DNA-3-methyladenine glycosylase II is a bacterial repair enzyme that removes alkylated bases from DNA. The site considered here spans several of its helices and loops, mixing aromatic and aliphatic side chains with charged ones.

The target sequence: MSLPISLNEERLAEAVAYLSGRDPHLAILFKKWGAPPMWPREPGFHTLVYLILEQQVSLASAKATYDRLLARVGGPLVPERFLKLHARTLKKIGFSRQKALYCRLLADSVHKGTLNLESIHAMDDEAARATLTSVKGIGPWTADVYLLMVLQRPDVWPVGDLALQKAARHVKQLRKHPSATKLEKIGEAWRPWRAVAARMLWHDYLSRAAEARNTGKRVKPKAARKSSKANRKKK

The starting design, an 85-residue minibinder: DDDDDDDDDDDDGDDTEEDHKQYNQAVQEFEKIQEKNDEPDEDSLGKLLQEGEKLAKKIKSPRLRRKFTNDVQWRLLMFFRGFDN

Modelled complex:
Amino acid sequence: MSLPISLNEERLAEAVAYLSGRDPHLAILFKKWGAPPMWPREPGFHTLVYLILEQQVSLASAKATYDRLLARVGGPLVPERFLKLHARTLKKIGFSRQKALYCRLLADSVHKGTLNLESIHAMDDEAARATLTSVKGIGPWTADVYLLMVLQRPDVWPVGDLALQKAARHVKQLRKHPSATKLEKIGEAWRPWRAVAARMLWHDYLSRAAEARNTGKRVKPKAARKSSKANRKKK
Amino acid sequence: DDDDDDDDDDDDGDDTEEDHKQYNQAVQEFEKIQEKNDEPDEDSLGKLLQEGEKLAKKIKSPRLRRKFTNDVQWRLLMFFRGFDN
């Protein structure tokens, strides 16, 4: 029985060494920031619901709706419990009409067994992607995020991810924001570890945002902002 | 088969109810900060990362601290979401 390879810490280190040896831009990232985090997530229905909720809204709004859903379910978020919620309840907790439809279709498919989430673990990336995108409300980006971040597939390359596009522009020193087509071409050199390359790019993006704030903000005088330490007692 | 993973090792029994309370408080506080910094730009991202790190330090359990940090970073990667067409 041959199962698809998932990343672990050992395979991540192997992939980072391979990529760093083949691409000097990635070698610089590794030297500067180290290996990227794994960012583990538990696979399953609940994570797909969360990803659907994040589509085209603020992250704070999606998180708030998801937390209200968990409170209403009162236990593990499984298809059977989701399907017991009335449409009125879903609207009250913050589901749009479209996302409520998508999540109900997903829950029904998993509950009836027409979508077997466990069987996706045994599929190659193309078959898994096709299976995920057959669900209304799950498009190519959502499927790639699930495969890359949740199932930790080593060679998924989510060209529609805007953070990835921005990071690639910086790291490869491109004049313009790369199109999905350009990003696909860039990723060919990083096979069979394109998901690790994506993680290295994302890690650089996050690390730069944090570094810029620390470097750019620490020179501002604390005394000018808050007069003096003696003023802390005036509250 | 080295692919049979145990990704659900979230609580091995060392985390107390107080530890979970600290975790939940950090999550609630982060969400308040995120609501005020929900613009998708680098200044907001940097601030959210900094505030997330401060909140993580309030979580005594190393396991729950790592979980909190991973969750924050994962959500902030989605900050510049892709689009399904």
């Amino acid at each position: 029985m041959s199962l698809p390879i998932s990343l672990n810490e050992e395979r991540l280190a192997e992939a980072v060494a391979y990529l760093s040896g083949r691409d000097p831009h990635l070698a610089i990232l590794f030297k500067k920031w180290g290996a990227p985090p794994m960012w583990p997530r538990e696979p399953g229905f609940h994570t797909l619901v969360y990803l659907i909720l994040e589509q085209q809204v603020s992250l704070a709004s999606a998180k708030a709706t998801y937390d209200r859903l968990l409170a209403r379910v009162g236990g593990p978020l499984v298809p059977e419990r989701f399907l017991k919620l009335h449409a009125r309840t879903l609207k009250k907790i913050g589901f749009s009409r479209q996302k409520a439809l998508y999540c109900r279709l997903l829950a029904d498919s998993v509950h009836k067994g027409t979508l077997n989430l466990e069987s996706i673990h045994a599929m190659d990336d193309e078959a898994a992607r096709a299976t995920l995108t057959s669900v209304k409300g799950i498009g190519p980006w959502t499927a790639d995020v699930y495969l890359l971040m949740v199932l930790q597939r080593p060679d998924v390359w989510p060209v529609g991810d805007l953070a990835l596009q921005k990071a690639a522009r910086h790291v490869k020193q491109l004049r313009k924001h790369p199109s999905a087509t350009k990003l696909e071409k860039i990723g060919e050199a990083w096979r069979p570890w394109r998901a690790v390359a994506a993680r290295m790019l994302w890690h650089d993006y996050l690390s730069r945002a944090a570094e810029a704030r620390n470097t750019g903000k620490r020179v501002k005088p604390k005394a000018a902002r808050k007069s003096s330490k003696a003023n802390r007692k005036k509250k | 088969d080295d692919d049979d993973d145990d990704d659900d090792d979230d609580d091995d029994g060392d985390d107390t109810e107080e530890d979970h309370k600290q975790y939940n408080q950090a999550v609630q506080e982060f969400e308040k900060i995120q609501e005020k910094n929900d613009e998708p730009d680098e200044d907001s991202l940097g601030k959210l990362l900094q505030e997330g790190e401060k909140l993580a330090k309030k979580i005594k359990s190393p396991r729950l601290r790592r979980k909190f940090t991973n969750d924050v970073q994962w959500r902030l990667l989605m900050f510049f979401r892709g689009f399904d067409n």

All structures and binding outcomes here are computed, and none has been checked by experiment. Each trial mutates the best design so far, called the parent, and mutations always refer to the binder.

We begin with M78A in the binder's fourth helix, where methionine rests against target E54, W141 and V145. The mutation probably impairs binding. Alanine only grazes target E54 and L59, and it seems too short to fill the nonpolar space beside the tryptophan and valine.

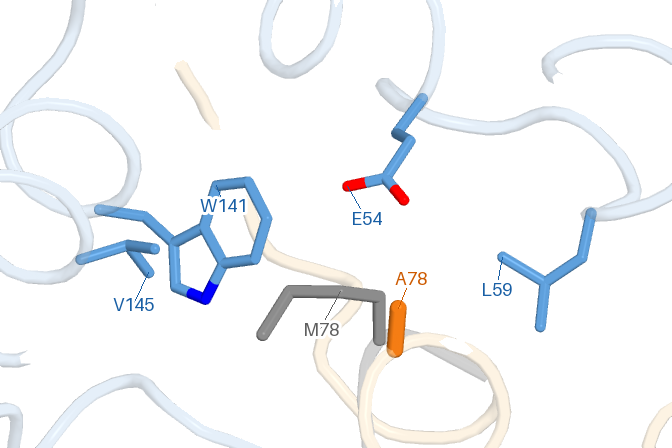
M78A near target E54, L59, W141 and V145, with the old side chain in gray, the new one in orange and target residues in blue. These views use one predicted model apiece and draw its polar contacts as dashes; only those that persist from model to model count as bonds in the text.

Consider G46L, which replaces a helix 3 glycine that lightly brushes target A209 and R213. Predicted affinity falls. Leucine does settle against A209, but binder L45 loses target L206 and binder K47 loses target R213, suggesting that the added bulk displaces its neighbors.

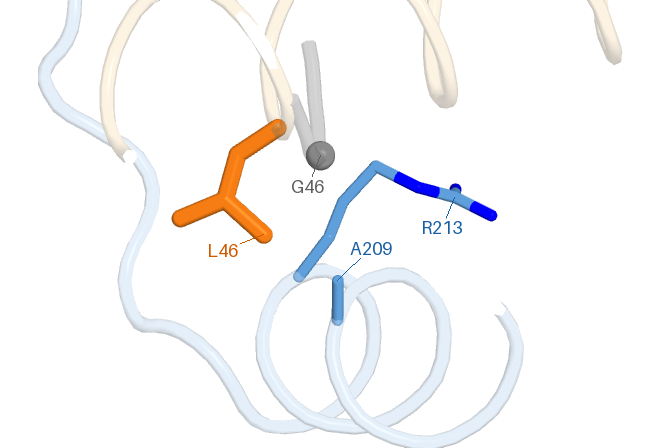
G46L beside target A209 and R213.

L77Y changes a helix 4 leucine nestled among target W39, W202 and L206. The computed verdict is strongly unfavorable. No reliable bound structure emerges, so the new contacts are unknown, but a larger ring tipped with a hydroxyl may fit poorly in this hydrophobic spot.

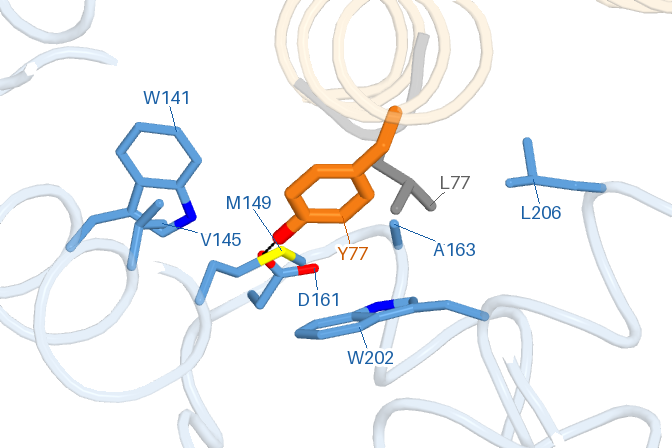
L77Y with surrounding target residues, including M149, W202 and L206.

F79L shrinks a helix 4 side chain that leans on target L59. Benchmarked against the parent, it ranks about equally for predicted binding. Leucine keeps the L59 contact, which apparently does not require an aromatic ring. The parent stays, as it does after any tie.

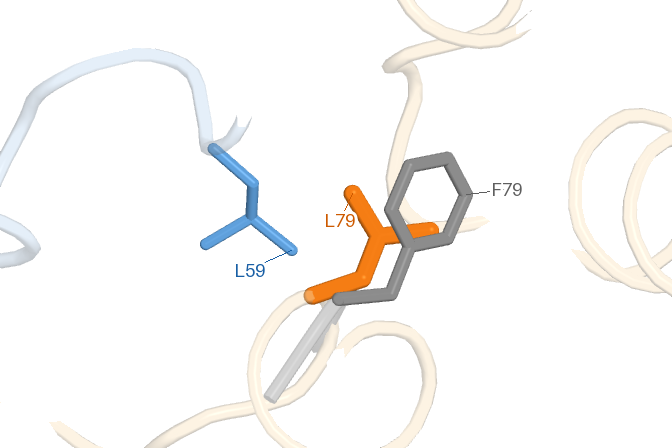
F79L next to target L59.

D84S alters the binder's tail, where aspartate hydrogen bonds to target Q55 and T142 and to the backbone of G139, W141 and T142. The modelled complex is about as stable as before. Serine holds no steady contact, so that impressive network may be worth little, perhaps because pinning down a flexible tail costs about as much as the bonds return.

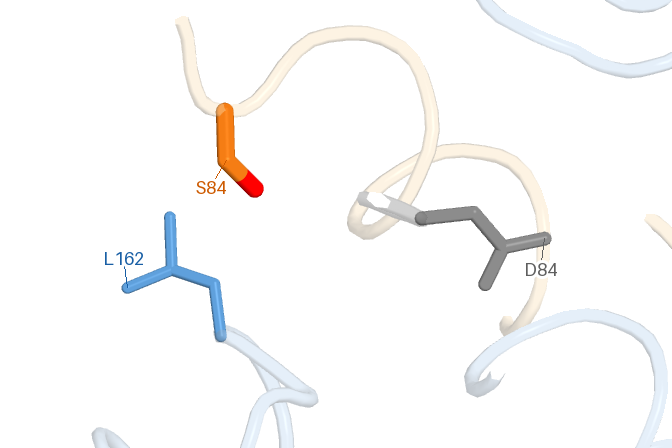
D84S near target L162, with the old binder laid onto the new pose.

D71M replaces a helix 4 aspartate that forms a salt bridge with target R41. It is predicted to weaken binding. Methionine finds no lasting partner on the target, making the lost charge pair the likely cause.

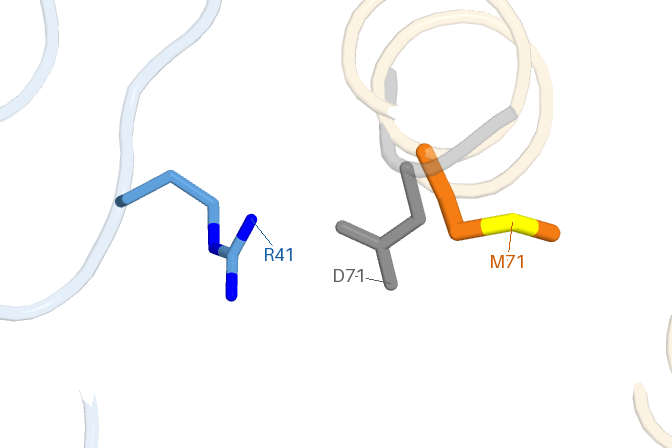
D71M beside target R41.

D84K reverses the charge of the tail aspartate that bonds to target Q55, T142 and the nearby backbone. It probably makes little difference to binding. Lysine lies against target Q56 instead, another sign that the original hydrogen bonds are dispensable.

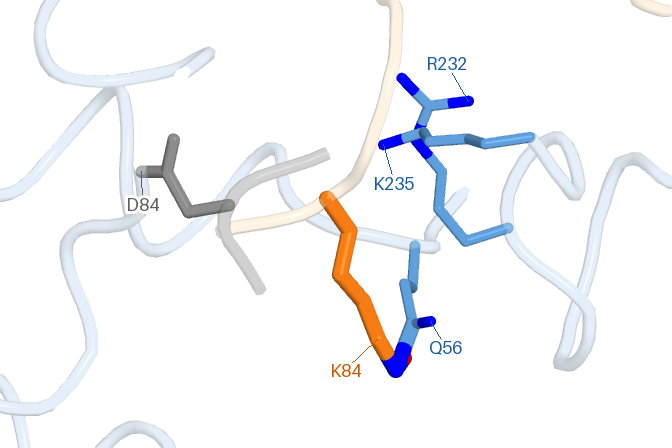
D84K with target Q56, R232 and K235, the old binder superimposed on the new pose.

Take L45N, at a helix 3 leucine touching target Y205, L206 and A209. Expected affinity is lower than the parent's. Asparagine keeps only a faint contact with Y205, and its polar amide is presumably a poor cover for this greasy stretch of helix.

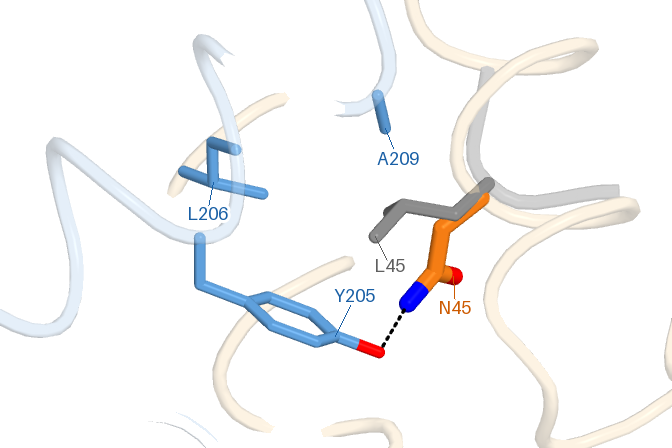
L45N facing target Y205, L206 and A209.

L49P/G82K changes both a helix 3 leucine that sits against target L206 and A210 and a tail glycine that skims target W141, G160, D161 and L162. The predicted verdict is strongly unfavorable. Proline touches target A209 and A210, while lysine meets target S58 and hydrogen bonds to the backbone of V57. Proline within a helix is a natural suspect, but losing a flexible glycine could also matter, and this trial cannot separate them.

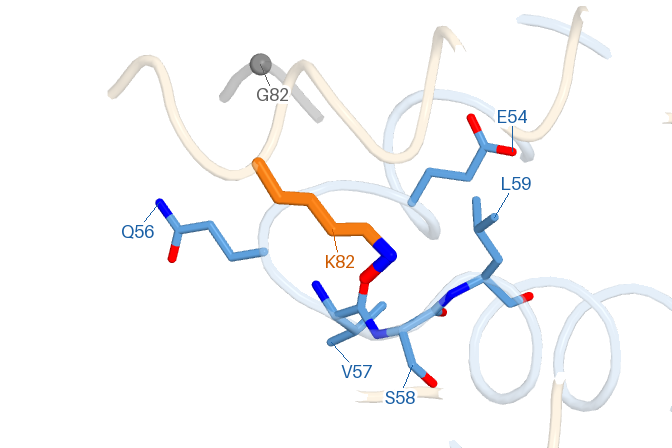
G82K near target Q56, V57 and S58, with the old binder laid onto the new pose.

F83R puts a charged residue in place of a tail phenylalanine that rests on target L162. The variant ranks roughly level with the parent for predicted binding. Arginine gives up L162 and only just reaches target Q56, so the hydrophobic contact appears to contribute little.

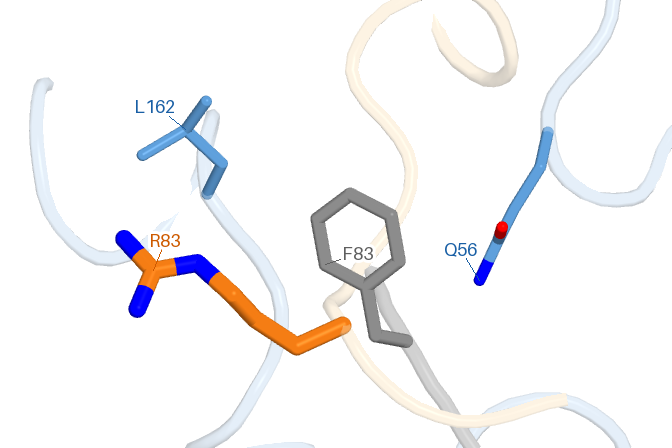
F83R near target Q56 and L162.

N70R lengthens a helix 4 residue that contacts target P40. In the model, it destabilizes the complex. Both the arginine and binder W74 now touch target W39, so the contacts do not readily explain the drop. Extra positive charge in the vicinity of target R41 is one possibility.

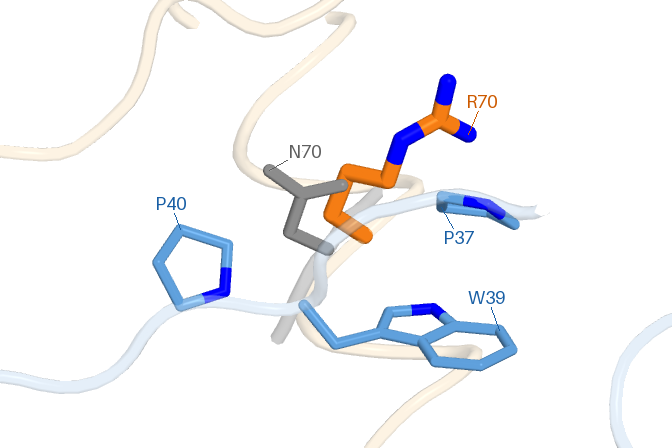
N70R beside target P37, W39 and P40.

N85H swaps the binder's terminal residue, an asparagine in glancing contact with target P140. Binding is predicted to stay about the same. Histidine has no consistent partner on the target, as one might expect of a loose chain end at the edge of the site.

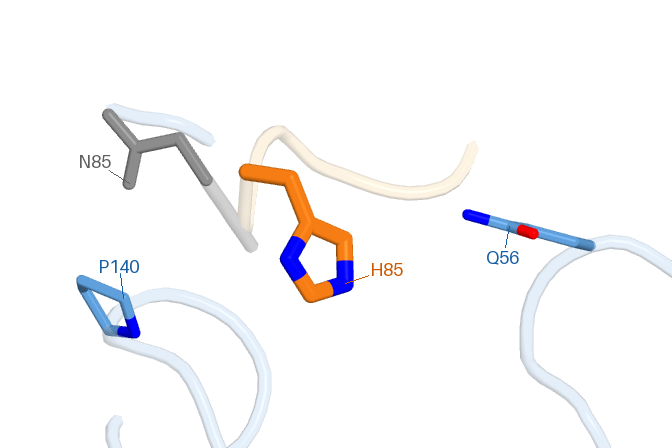
N85H with target Q56 and P140.

Q73L replaces a helix 4 glutamine that hydrogen bonds to target W39 and lies against both W39 and L206. It probably impairs binding severely. The prediction does not settle on a dependable complex, leaving no new contacts to inspect. Leucine is similar in size but cannot make the side-chain hydrogen bond, which suggests that this bond helps hold the helix in place.

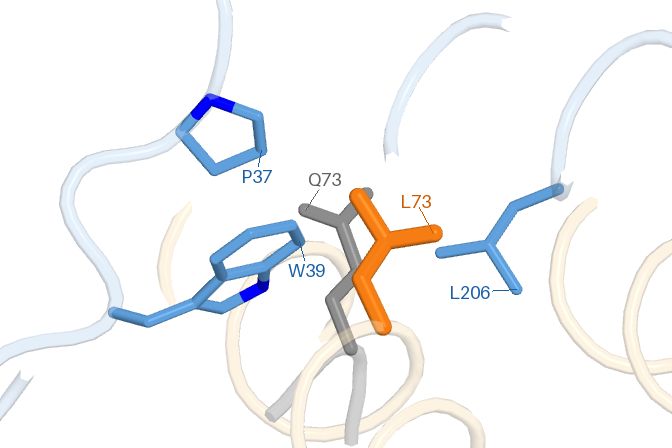
Q73L near target P37, W39 and L206.

Consider L76F, which enlarges a helix 4 leucine that just reaches target L206. Relative to the parent, computed affinity is lowered. Phenylalanine makes fuller contact with L206, and binder W74 picks up target V145, so the contacts leave the loss unexplained. Touching more of the target is no guarantee of a better design.

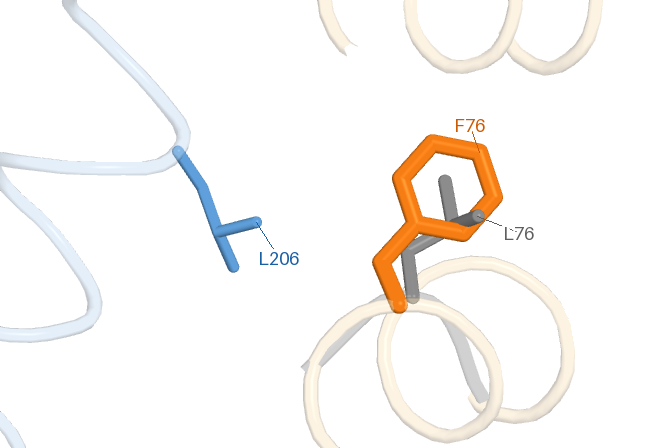
L76F next to target L206.

Q50V shortens a helix 3 glutamine that lies along target R213 and hydrogen bonds to it. The predicted binding verdict is favorable. Valine gives up the hydrogen bond, but stays against R213 and adds target A210. A compact nonpolar group plausibly suits the surface formed by the alanine and the hydrocarbon stem of the arginine. The Q50V design becomes the parent.

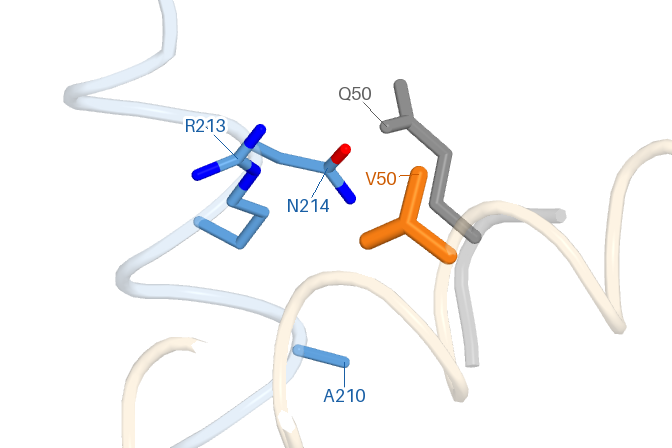
Q50V facing target A210, R213 and N214.

W74F trims a helix 4 tryptophan that, in this parent, is surrounded by target W39, R41, Y50, L51, V145 and M149. The variant ranks higher for predicted binding. Phenylalanine retains R41, L51, V145 and M149. No added contact accounts for the gain, though the smaller ring may sit in the pocket with less strain. W74F joins Q50V in the parent.

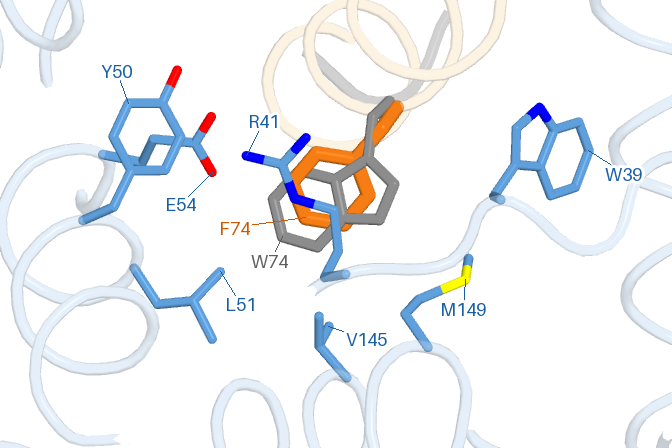
W74F among target W39, R41, Y50, L51, E54, V145 and M149.

E31Y/F79R changes a helix 2 glutamate that touches target K63, along with the helix 4 phenylalanine on target L59. Together they stabilize the modelled complex. Tyrosine spreads over target L59, A60 and K63, arginine keeps the L59 contact, and binder Q34 gains a hydrogen bond to the backbone of target A60. Meanwhile, binder D38 loses its hydrogen bond to target S58 while still touching it, and binder N70 eases away from target P40. Broader coverage around L59 and A60 could explain the gain, but neither mutation is tested alone, so the credit belongs to the pair. Both are carried forward.

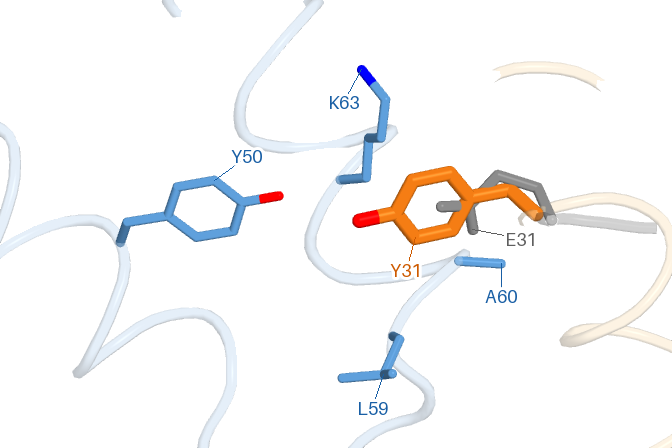
E31Y beside target Y50, L59, A60 and K63.

N70E/D84Q alters the helix 4 asparagine, which now only skims target P37, W39, P40 and R41, and the tail aspartate, which has no lasting target contact in this parent. The pair is predicted to leave binding essentially unchanged. Glutamate lies against target P37 and W39 and hydrogen bonds to the W39 backbone, while glutamine brushes target W141, T142 and L162. The new bond may only repay the cost of taking a charged group out of water, though the separate effects are unknown. Neither mutation is kept.

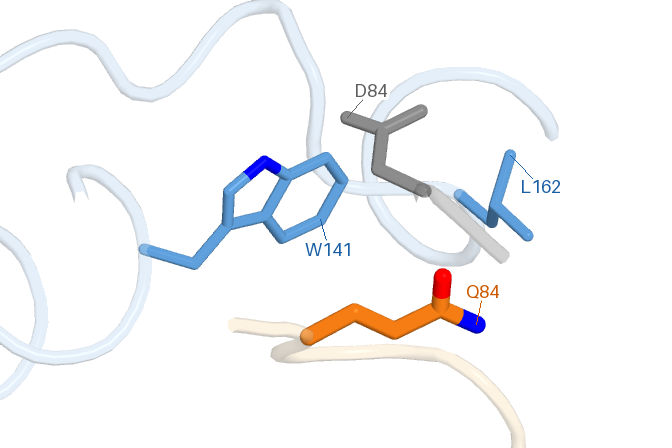
D84Q near target W141 and L162, with the old binder laid onto the new pose.

The best design overall is E31Y/Q50V/W74F/F79R. It ranks far above the starting design for predicted binding, and its interface is modelled with confidence.

The final sequence: DDDDDDDDDDDDGDDTEEDHKQYNQAVQEFYKIQEKNDEPDEDSLGKLLVEGEKLAKKIKSPRLRRKFTNDVQFRLLMRFRGFDN

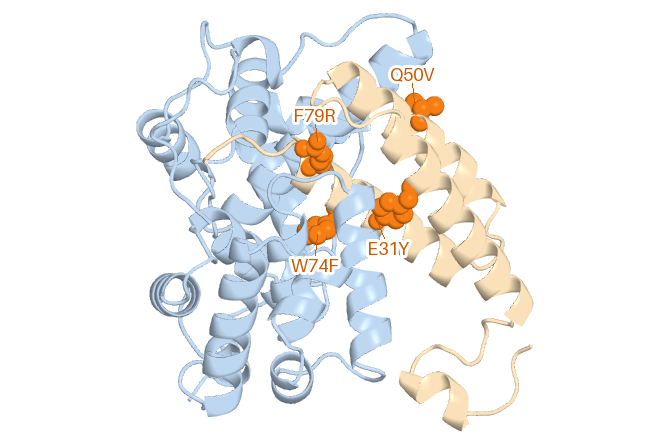
The whole final complex, with the target in pale blue, the binder in pale orange and the side chains that differ from the start as orange spheres.

So what does this target want from a binder? The predictions favor a closely fitted hydrophobic core on binder helix 4: phenylalanine at 74 against target V145 and M149, leucine at 77 against target W39 and W202, and methionine at 78 against target W141 and V145. Size seems to matter in both directions, since phenylalanine beats tryptophan at 74 while alanine falls short at 78. Two polar contacts look worth preserving beside this core, the hydrogen bond from binder Q73 to target W39 and the salt bridge from binder D71 to target R41.

On binder helix 3, the predictions favor nonpolar side chains facing the target helix from Y205 to R213, with leucine at 45, valine at 50 and little bulk at 46. Binder L49 lies on the same face, though it is never changed alone. Around target L59 and A60, they favor binder Y31 and R79 as a pair. Tail positions 83 to 85 tolerate every substitution tried, even when that erases attractive contacts.

The changes to avoid, by these predictions, are tyrosine at 77, leucine at 73 and the combination of proline at 49 with lysine at 82, which fare worst. Smaller penalties follow from losing the acid at 71, cutting back 78, or placing asparagine at 45, leucine at 46, arginine at 70 or phenylalanine at 76.